Mutations in an antibody Fv against ZYRO0E01628p

The target is ZYRO0E01628p from Zygosaccharomyces: MTGLSESFLQLTMLGDGSPNEDVLQLLMYSNFREQLSESAQELHNITDRILVHRASRSVTSIEAHGLILPLMAMLIESRERAKRIYRDALSSRMSTTTDWNIDPLCDEVHEELIRTNDLLKLYPRRESLW

Starting Fv, numbered sequentially along each chain: VH: QVQLQESGPGLVKPSETLSLTCTVSGFSVEDQHWHWVRQAPGKGLEWLGVINLTEVTTYNTPFTSRLTISVDTSKNQFSLKLSSVTAADTAVYYCARMYKPNFDHWGQGTLVTVSS VL: EIVLTQSPDFQSVTPKEKVTITCRASQSVGSYLHWYQQKPDQSPKLLIKHASTLVSGIPSRFSGSGSGTDFTLTINSLEAEDAATYYCQQKSLYPVTFGQGTKLEIK

Folding the sequences together gives this model.
Amino acid sequence: MTGLSESFLQLTMLGDGSPNEDVLQLLMYSNFREQLSESAQELHNITDRILVHRASRSVTSIEAHGLILPLMAMLIESRERAKRIYRDALSSRMSTTTDWNIDPLCDEVHEELIRTNDLLKLYPRRESLW
Amino acid sequence: QVQLQESGPGLVKPSETLSLTCTVSGFSVEDQHWHWVRQAPGKGLEWLGVINLTEVTTYNTPFTSRLTISVDTSKNQFSLKLSSVTAADTAVYYCARMYKPNFDHWGQGTLVTVSS
Amino acid sequence: EIVLTQSPDFQSVTPKEKVTITCRASQSVGSYLHWYQQKPDQSPKLLIKHASTLVSGIPSRFSGSGSGTDFTLTINSLEAEDAATYYCQQKSLYPVTFGQGTKLEIK
């Protein structure tokens, strides 16, 4: 469980020492919302930086490639992080109702992953170039 | 343009395994949510399961012991296996992509008849 | 499991008239309810996503409304080509569920 510390867990206990499940579920839900939102934003920002260099008229296509390839490496790492967060969010028992629905943020991560797939086709991984 | 096409035997004997493949074109099969949905003749739509973008599967409760969904990235395909079939499994089987929890792309469907 | 109940099951309708189909969810799905049209021997086709967003290429006579548990698909001025079965669908929670369908026929 990422984002929860032992001191937060102590604050989530009932007076008899048993866990307050409603509070714990809310904290876990809030943590996954934050992680999903950050993942989608990270993918979005790296993708946009690559697209800016692709569209640039101030550099040659060879120079644009030199700026893009390090960003592609960052993008691949960011994709793996986002997919781990996505899997963890789905495997958790976060929601039995729609009130704590993470689907919109999962959809944002998915949308950004689709955008990155287009870039992976344009800049396929090659050991000599990455 | 994403296109989905189901393939597999149209006739399966009771107690055997129903096996279907969905061939995907226009998208990589990776990083998508791939679903199977079926429709018994004259009946409504029934969701069977999904293999999600992280390759984690979720199956509808009646099928958890009999259903396997998998992905073959080298062929750009995903597959369904449903074991121990009976006449109740006779249906048109659809593969579909889910995006923003709606099904925006469907295969044409393939009828599978389970005949004793 | 979220049960979706459509009404009516069947309706015979005169061309150019307004048709209303309802879908009720057994618990709230927010706005994550989607509508499909299925003609005989065809796969389902997405009409409305997220309760009210018309899919590109779908005629403007189709509209959707609702949130929470009560949803409506409306066809203003029915055309002959609209004879089909209509389904609502949710994936606010797994398992994915569909309504039982509403069959429309033209008089």

All structures and effects described here come from computation, and none has been measured in an experiment.

1. The first trial makes VH Glu30Asp in CDR-H1, where the glutamate only grazes target Asn117. Predicted affinity decreases sharply relative to the starting design, which remains the current lead. The variant cannot be placed on the target with confidence. Aspartate keeps the charge and is just one methylene shorter, and the faint original contact does not explain so large an effect.

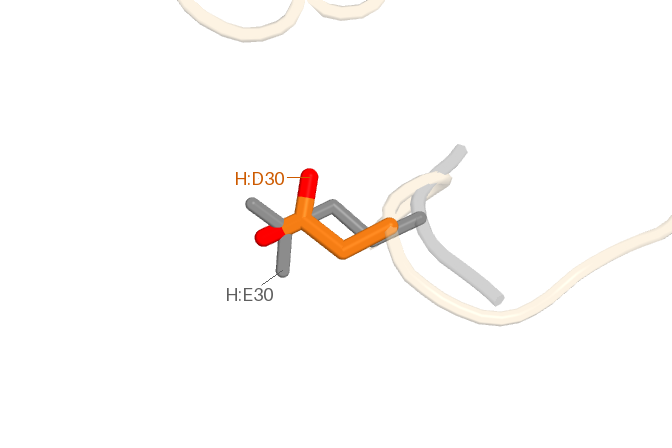
VH Glu30Asp is shown with the old side chain gray and the new one orange; target residues are blue in close-ups, but none is near enough to appear here. Only one of the repeated predictions is pictured each time, with dashes for its possible hydrogen bonds; the discussion ignores those that don't recur across predictions.

2. VH Val56Lys replaces a CDR-H2 valine that rests against target Arg87. The modelled binder holds the target far less firmly, so valine stays. No reliable bound arrangement emerges. A plausible reason is that lysine brings a positive charge up to the arginine, whereas a compact, neutral valine can lie along it without repulsion.

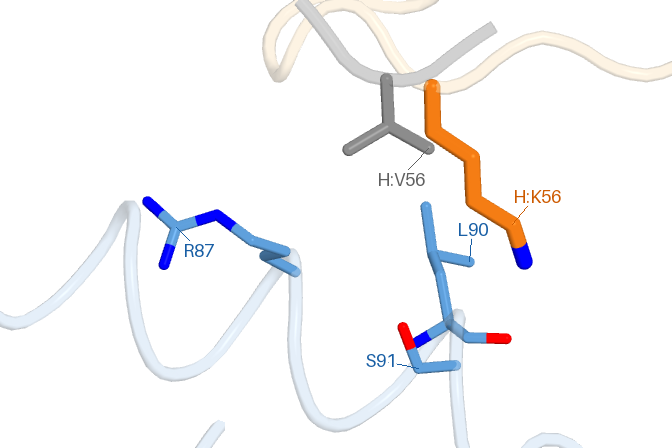
VH Val56Lys is shown with target Arg87, Leu90 and Ser91.

3. VH Pro101Arg changes a CDR-H3 proline that just reaches target Asp107. Contact with the target is predicted to strengthen, and this variant becomes the current lead. The arginine lies against target Asp103 and forms salt bridges with both Asp103 and Asp107. Reaching these acids probably outweighs the nearby positive charge of target Arg93 and the contacts lost elsewhere: VL Lys91 gives up its own bridge to target Asp103, VH His33 leaves target His110, and VL Leu93 leaves target Thr97.

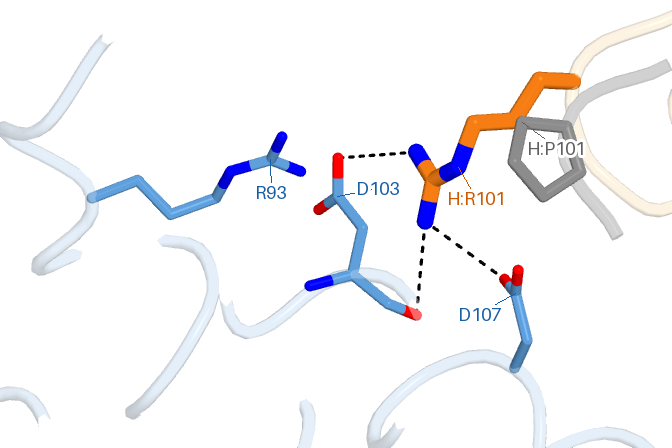
VH Pro101Arg is shown with target Arg93, Asp103 and Asp107.

4. This trial pairs VH His33Asn with VH Glu55Gly. The CDR-H1 histidine sits against target Tyr86 and hydrogen bonds to it, while the CDR-H2 glutamate has no lasting target contact. Computed binding stays about level, and neither mutation is kept. Asn33 only brushes target Tyr86 and His110, and Gly55 makes no steady contact. VL Ser92 gains a backbone hydrogen bond to target Arg93, and VH Arg101 is no longer close to that arginine, which may offset the looser fit at Tyr86.

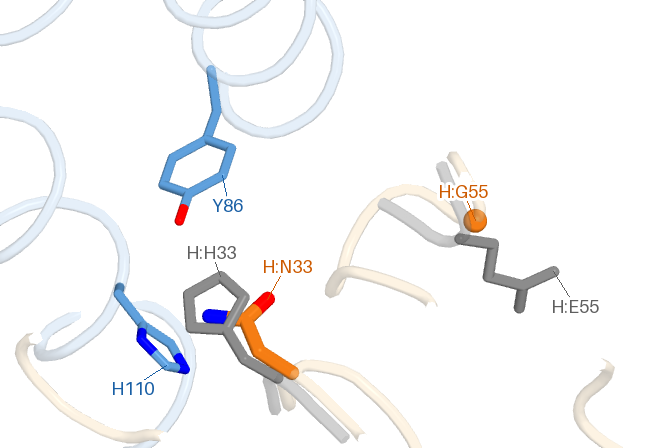
VH His33Asn and VH Glu55Gly are shown with target Tyr86 and His110.

5. VH Asp31Leu comes with VL Lys91Ser. The CDR-H1 aspartate forms salt bridges with target Arg79 and Lys83, a hydrogen bond to Asn117 and a backbone hydrogen bond to His110. The CDR-L3 lysine now sits near the like charge of target Arg93. Predicted affinity increases greatly, and both mutations enter the current lead. Leu31 keeps the backbone bond and trades the salt bridges for packing against target Leu113, Ile114 and Asn117, while Ser91 skims target Met94. VH Asn52 also meets target Leu90, VL Tyr32 hydrogen bonds to target Asp103, and VL Ser92 gains a backbone bond to target Arg93, although a few packing contacts disappear. Covering a nonpolar patch of helix and removing a repulsion could both help, but the trial cannot separate them.

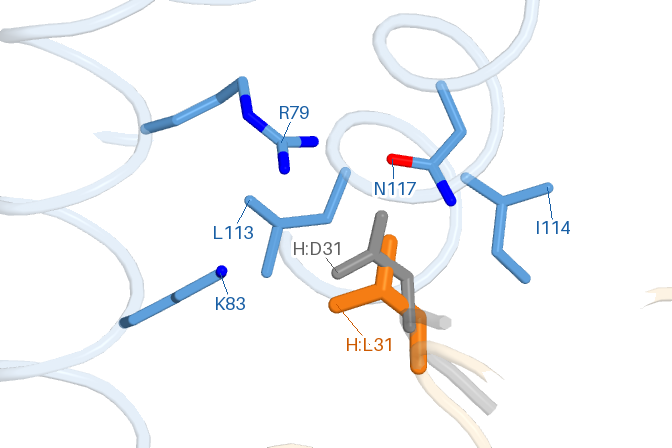
VH Asp31Leu is shown with target Arg79, Lys83, Leu113, Ile114 and Asn117.

6. Next are VH Asn52Asp and VL Val96Phe. The CDR-H2 asparagine leans on target Leu90, and the CDR-L3 valine has no stable partner on the target. The binder is expected to hold the target more firmly, so the current lead takes both. Asp52 keeps the Leu90 contact, and Phe96 reaches target Met94. Aromatic rings pack well against methionine, which makes this new contact a reasonable explanation, though neither mutation is tested alone.

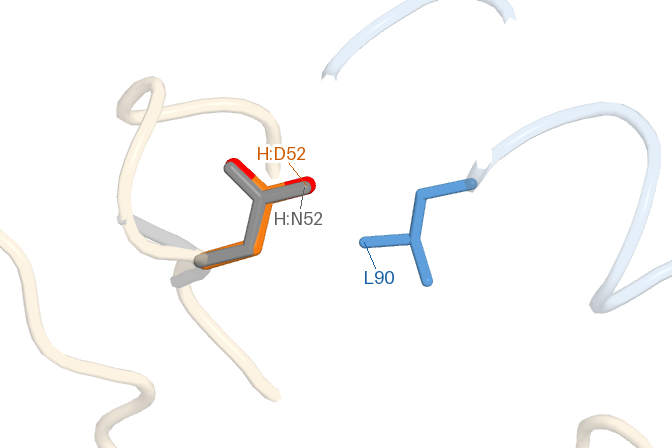
VH Asn52Asp is shown with target Leu90.

7. VH Arg101Asp reverses the charge of a residue that, in the current lead, bridges to target Asp103, touches Met94 and lies near Arg93. Modelled contact with the target persists at much the same strength, and arginine is retained. The aspartate swaps partners, forming a salt bridge with target Arg93 while sitting near Asp103. Because the target offers both charges here, either side chain seems to get one attraction and one repulsion. New hydrogen bonds from VH Glu30 to target Asn117 and from VL Tyr32 to target Asp99 may also help balance the exchange.

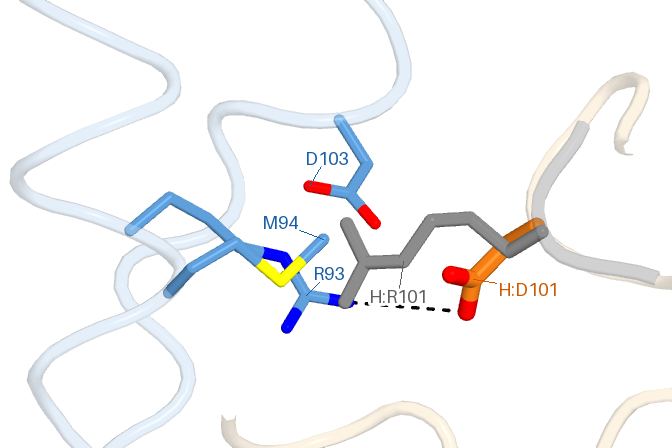
VH Arg101Asp is shown with target Arg93, Met94 and Asp103.

8. VH Leu31Glu and VL Phe96Ile alter the leucine lying against target Leu113 and Asn117 and the ring on target Met94. Predicted binding stays roughly level, leaving the current lead in place. Glu31 restores the salt bridges to target Arg79 and Lys83, keeps the backbone bond to His110 and packs against Ile114 and Asn117. Ile96 hardly reaches Met94, and VH Ser28 gains a hydrogen bond to target Lys121. Glutamate may be long enough to combine packing with charge pairing, although a gain there could be hiding a loss at VL 96.

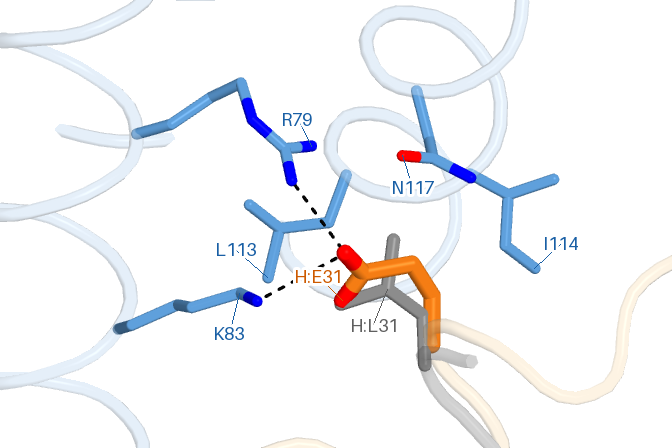
VH Leu31Glu is shown with target Arg79, Lys83, Leu113, Ile114 and Asn117.

9. VL Leu93Trp and VL Tyr94Phe change neighbors in CDR-L3. The leucine lies along target Ser95, Thr96 and Thr97, where a helix gives way to a loop, and the tyrosine meets target Met94. Computed affinity decreases steeply, and the pair is dropped. Both new residues keep the same partners, and only the packing of VH Arg101 on target Met94 is lost, so the contacts explain little. The bulk of tryptophan or the missing tyrosine hydroxyl could be responsible.

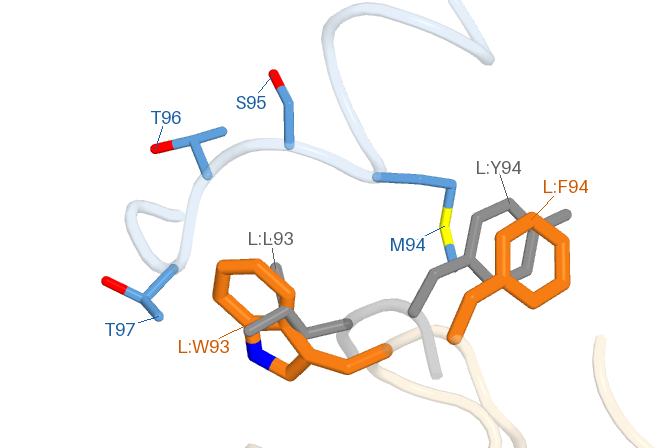
VL Leu93Trp and VL Tyr94Phe are shown with target Met94, Ser95, Thr96 and Thr97.

10. VH Leu31Gly is combined with VH Arg101Lys. The leucine side chain covers target Leu113 and Asn117, and the arginine engages target Met94 and Asp103. The binder is predicted to hold the target less firmly, so neither is adopted. Gly31 retains only the backbone bond to target His110. Lys101 still bridges to target Asp103 and remains near Arg93, but loses Met94. Reduced packing at either position could account for the decline.

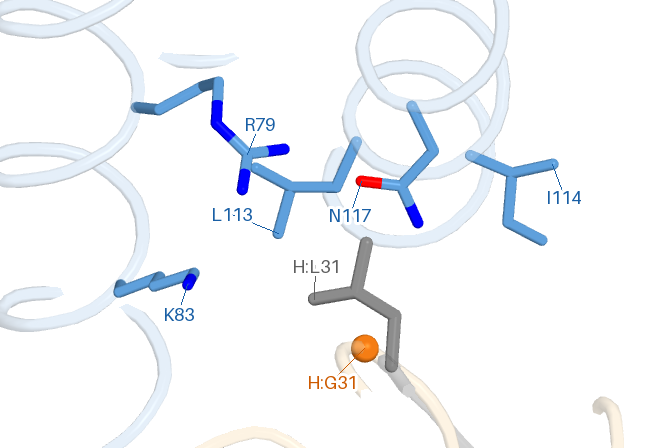
VH Leu31Gly is shown with target Arg79, Lys83, Leu113, Ile114 and Asn117.

11. VH Arg101Lys now appears alone, again replacing the arginine on target Met94 and Asp103. Contact with the target is expected to weaken, and the current lead stands. This time lysine makes neither contact yet stays near target Arg93. VH Leu31 also loses target Asn117, and VL Leu93 loses target Thr97. Positive charge alone appears insufficient, perhaps because arginine's longer, broader end group reaches its partners more readily. The decline in trial 10 therefore cannot be pinned on glycine.

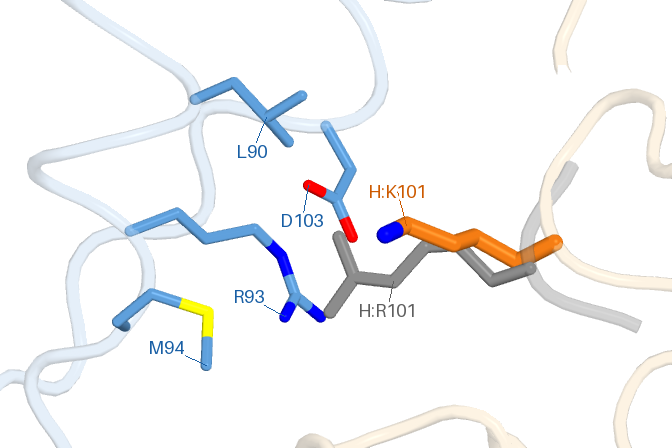
VH Arg101Lys is shown with target Leu90, Arg93, Met94 and Asp103.

12. VH Tyr99Phe joins VH Arg101Lys in CDR-H3. The tyrosine rests on target His110 and hydrogen bonds to Glu111, and the arginine contacts target Met94 and Asp103. Modelled binding drops, and both are left out. Phe99 touches His110 and Glu111 but has no hydroxyl for the hydrogen bond, while Lys101 keeps only its unfavorable closeness to target Arg93. The lysine could explain the result by itself, so the value of the hydroxyl remains uncertain.

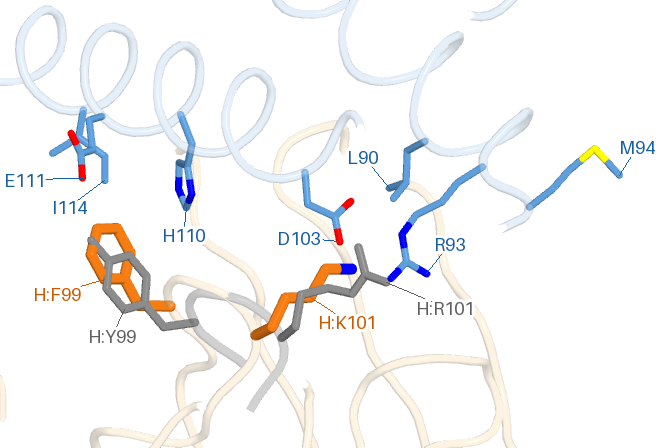
VH Tyr99Phe and VH Arg101Lys are shown with target Arg93, Met94, Asp103, His110 and Glu111.

13. VH His33Phe and VH Asp52Lys replace the histidine bonded to target Tyr86 and the aspartate beside target Leu90. Predicted affinity decreases heavily against the current lead, which is kept. The variant has no dependable placement on the target. Phenylalanine cannot make the histidine's hydrogen bond, and lysine adds positive charge beside a helix already rich in it, so either may contribute.

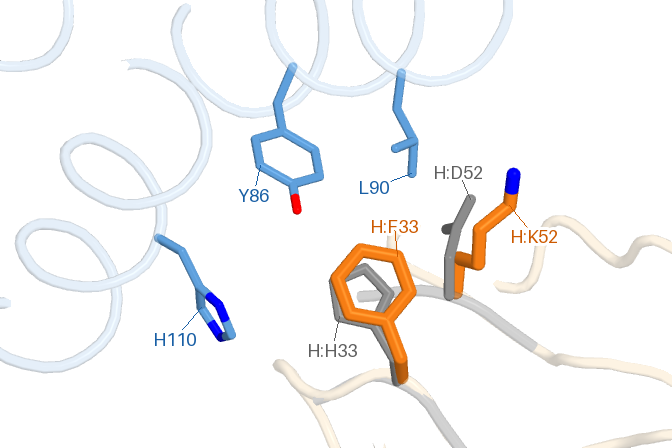
VH His33Phe and VH Asp52Lys are overlaid on the current lead's pose, with target Tyr86, Leu90 and His110.

14. VH Leu31Val comes with VH Leu53Asp. Leu31 packs against target Leu113 and Asn117, and Leu53 in CDR-H2 against the rings of target Tyr86 and His110. The computed hold on the target is much less firm, and the pair is discarded. No convincing complex is obtained. Putting a carboxylate against those rings would probably cost both hydration and packing, but the shorter, branched valine may share the blame.

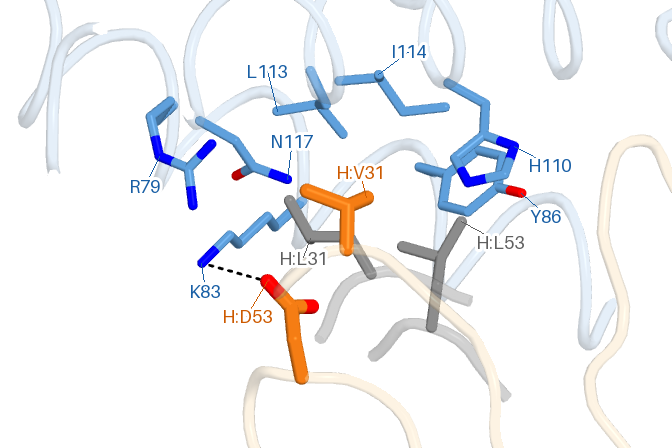
VH Leu31Val and VH Leu53Asp are shown with target Tyr86, His110, Leu113, Ile114 and Asn117.

15. VL Ser92Phe enlarges a CDR-L3 residue that makes a backbone hydrogen bond to target Arg93. The interaction is predicted to weaken, so serine stays. Phe92 keeps that bond and adds packing on target Ser95, Thr96 and Thr97, and VH Ser28 and Glu30 pick up contacts too. However, VH Leu31 loses target Asn117, VH Tyr99 loses its bond to target Glu111, and VH Arg101 loses target Met94. The ring may shift the binder enough to trade useful contacts for poorer ones.

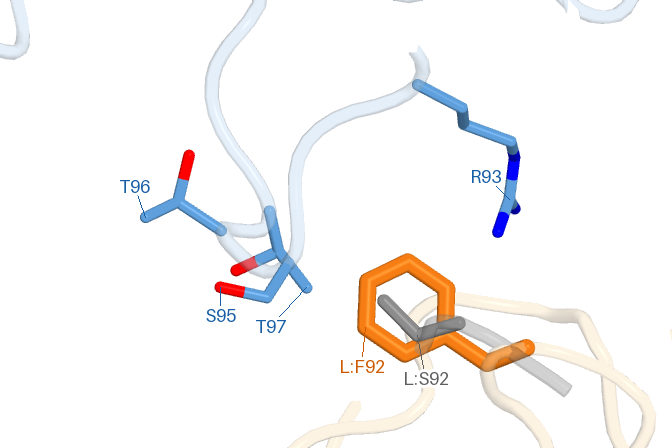
VL Ser92Phe is shown with target Arg93, Ser95, Thr96 and Thr97.

16. VH Asp52Arg and VH Tyr99His change the aspartate on target Leu90 and the tyrosine on target His110 and Glu111. Predicted binding drops a long way, and neither is carried forward. The bound geometry is too uncertain to yield contacts. As in trial 13, a long cationic side chain at VH 52 may suit the basic helix poorly, but both trials include a second mutation.

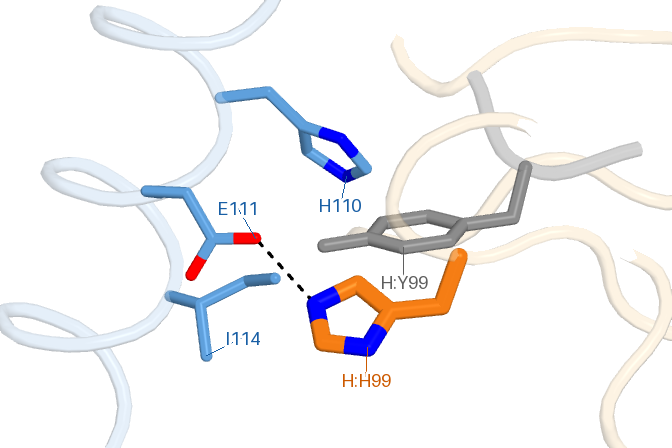
VH Tyr99His is shown with target His110, Glu111 and Ile114.

17. VH Asp52Asn is paired with VL Leu93Arg. The aspartate touches target Leu90, and the leucine spans target Ser95 to Thr97. Computed affinity is approximately maintained, and the current lead is unchanged. Asn52 only grazes Leu90, and Arg93 of VL packs against target Thr97 alone. Unless the two effects cancel, this suggests that neither the charge at VH 52 nor the full leucine contact at VL 93 is essential.

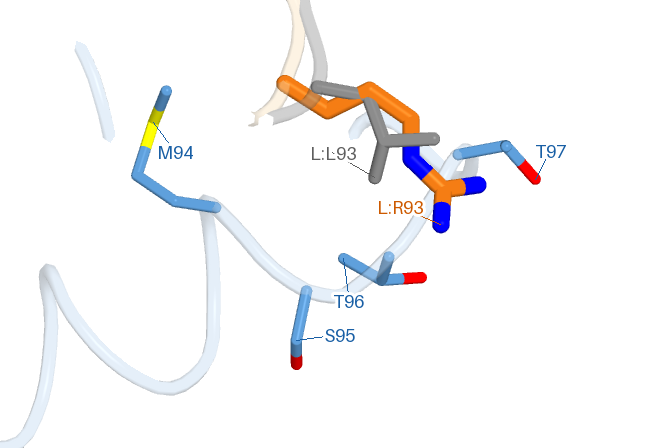
VL Leu93Arg is shown with target Met94, Ser95, Thr96 and Thr97.

The best design in the series is the one from trial 6, carrying VH Asp31Leu, Asn52Asp and Pro101Arg with VL Lys91Ser and Val96Phe. Its interface is modelled with confidence, and its predicted binding is far stronger than that of the starting Fv.

Final sequence: VH: QVQLQESGPGLVKPSETLSLTCTVSGFSVELQHWHWVRQAPGKGLEWLGVIDLTEVTTYNTPFTSRLTISVDTSKNQFSLKLSSVTAADTAVYYCARMYKRNFDHWGQGTLVTVSS VL: EIVLTQSPDFQSVTPKEKVTITCRASQSVGSYLHWYQQKPDQSPKLLIKHASTLVSGIPSRFSGSGSGTDFTLTINSLEAEDAATYYCQQSSLYPFTFGQGTKLEIK

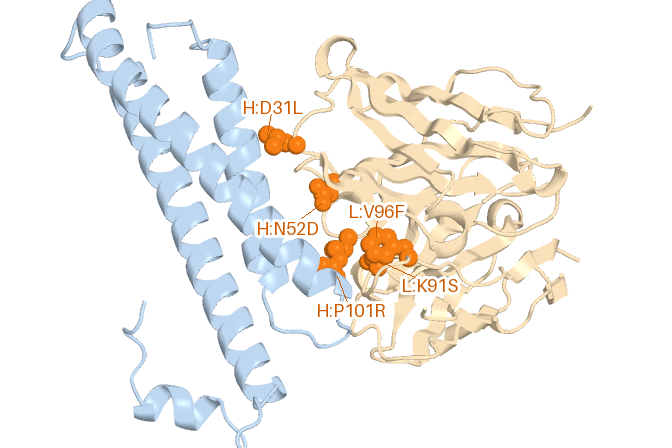
The whole final complex is shown with the target pale blue, the binder pale orange and the side chains that differ from the start as orange spheres.

For this target, the predictions favor close packing on its helices, supported by a few well-placed polar groups. VH 31 does well as leucine against target Leu113 and Asn117, with glutamate a possible alternative. VH His33 and Leu53 cover target Tyr86, though asparagine appears tolerated at 33. VH Thr54 and Val56 lie against target Arg87, and VH Tyr99 engages target His110 and Glu111. VH 52 suits a short aspartate or asparagine beside target Leu90. VH 101 favors a side chain that pairs with one of the local charges, either arginine with target Asp103 or aspartate with target Arg93. In VL, the favored arrangement has small serines at 91 and 92, Tyr32 bonded to target Asp103, Leu93 along target Ser95 to Thr97, and aromatic residues at 94 and 96 around target Met94.

The predictions argue directly against aspartate at VH 30, lysine at VH 56 or 101, and phenylalanine at VL 92, and they prefer arginine to proline at VH 101. They also disfavor long positive side chains at VH 52, aspartate at VH 53, and VL Trp93 together with Phe94, although those warnings rest only on paired mutations.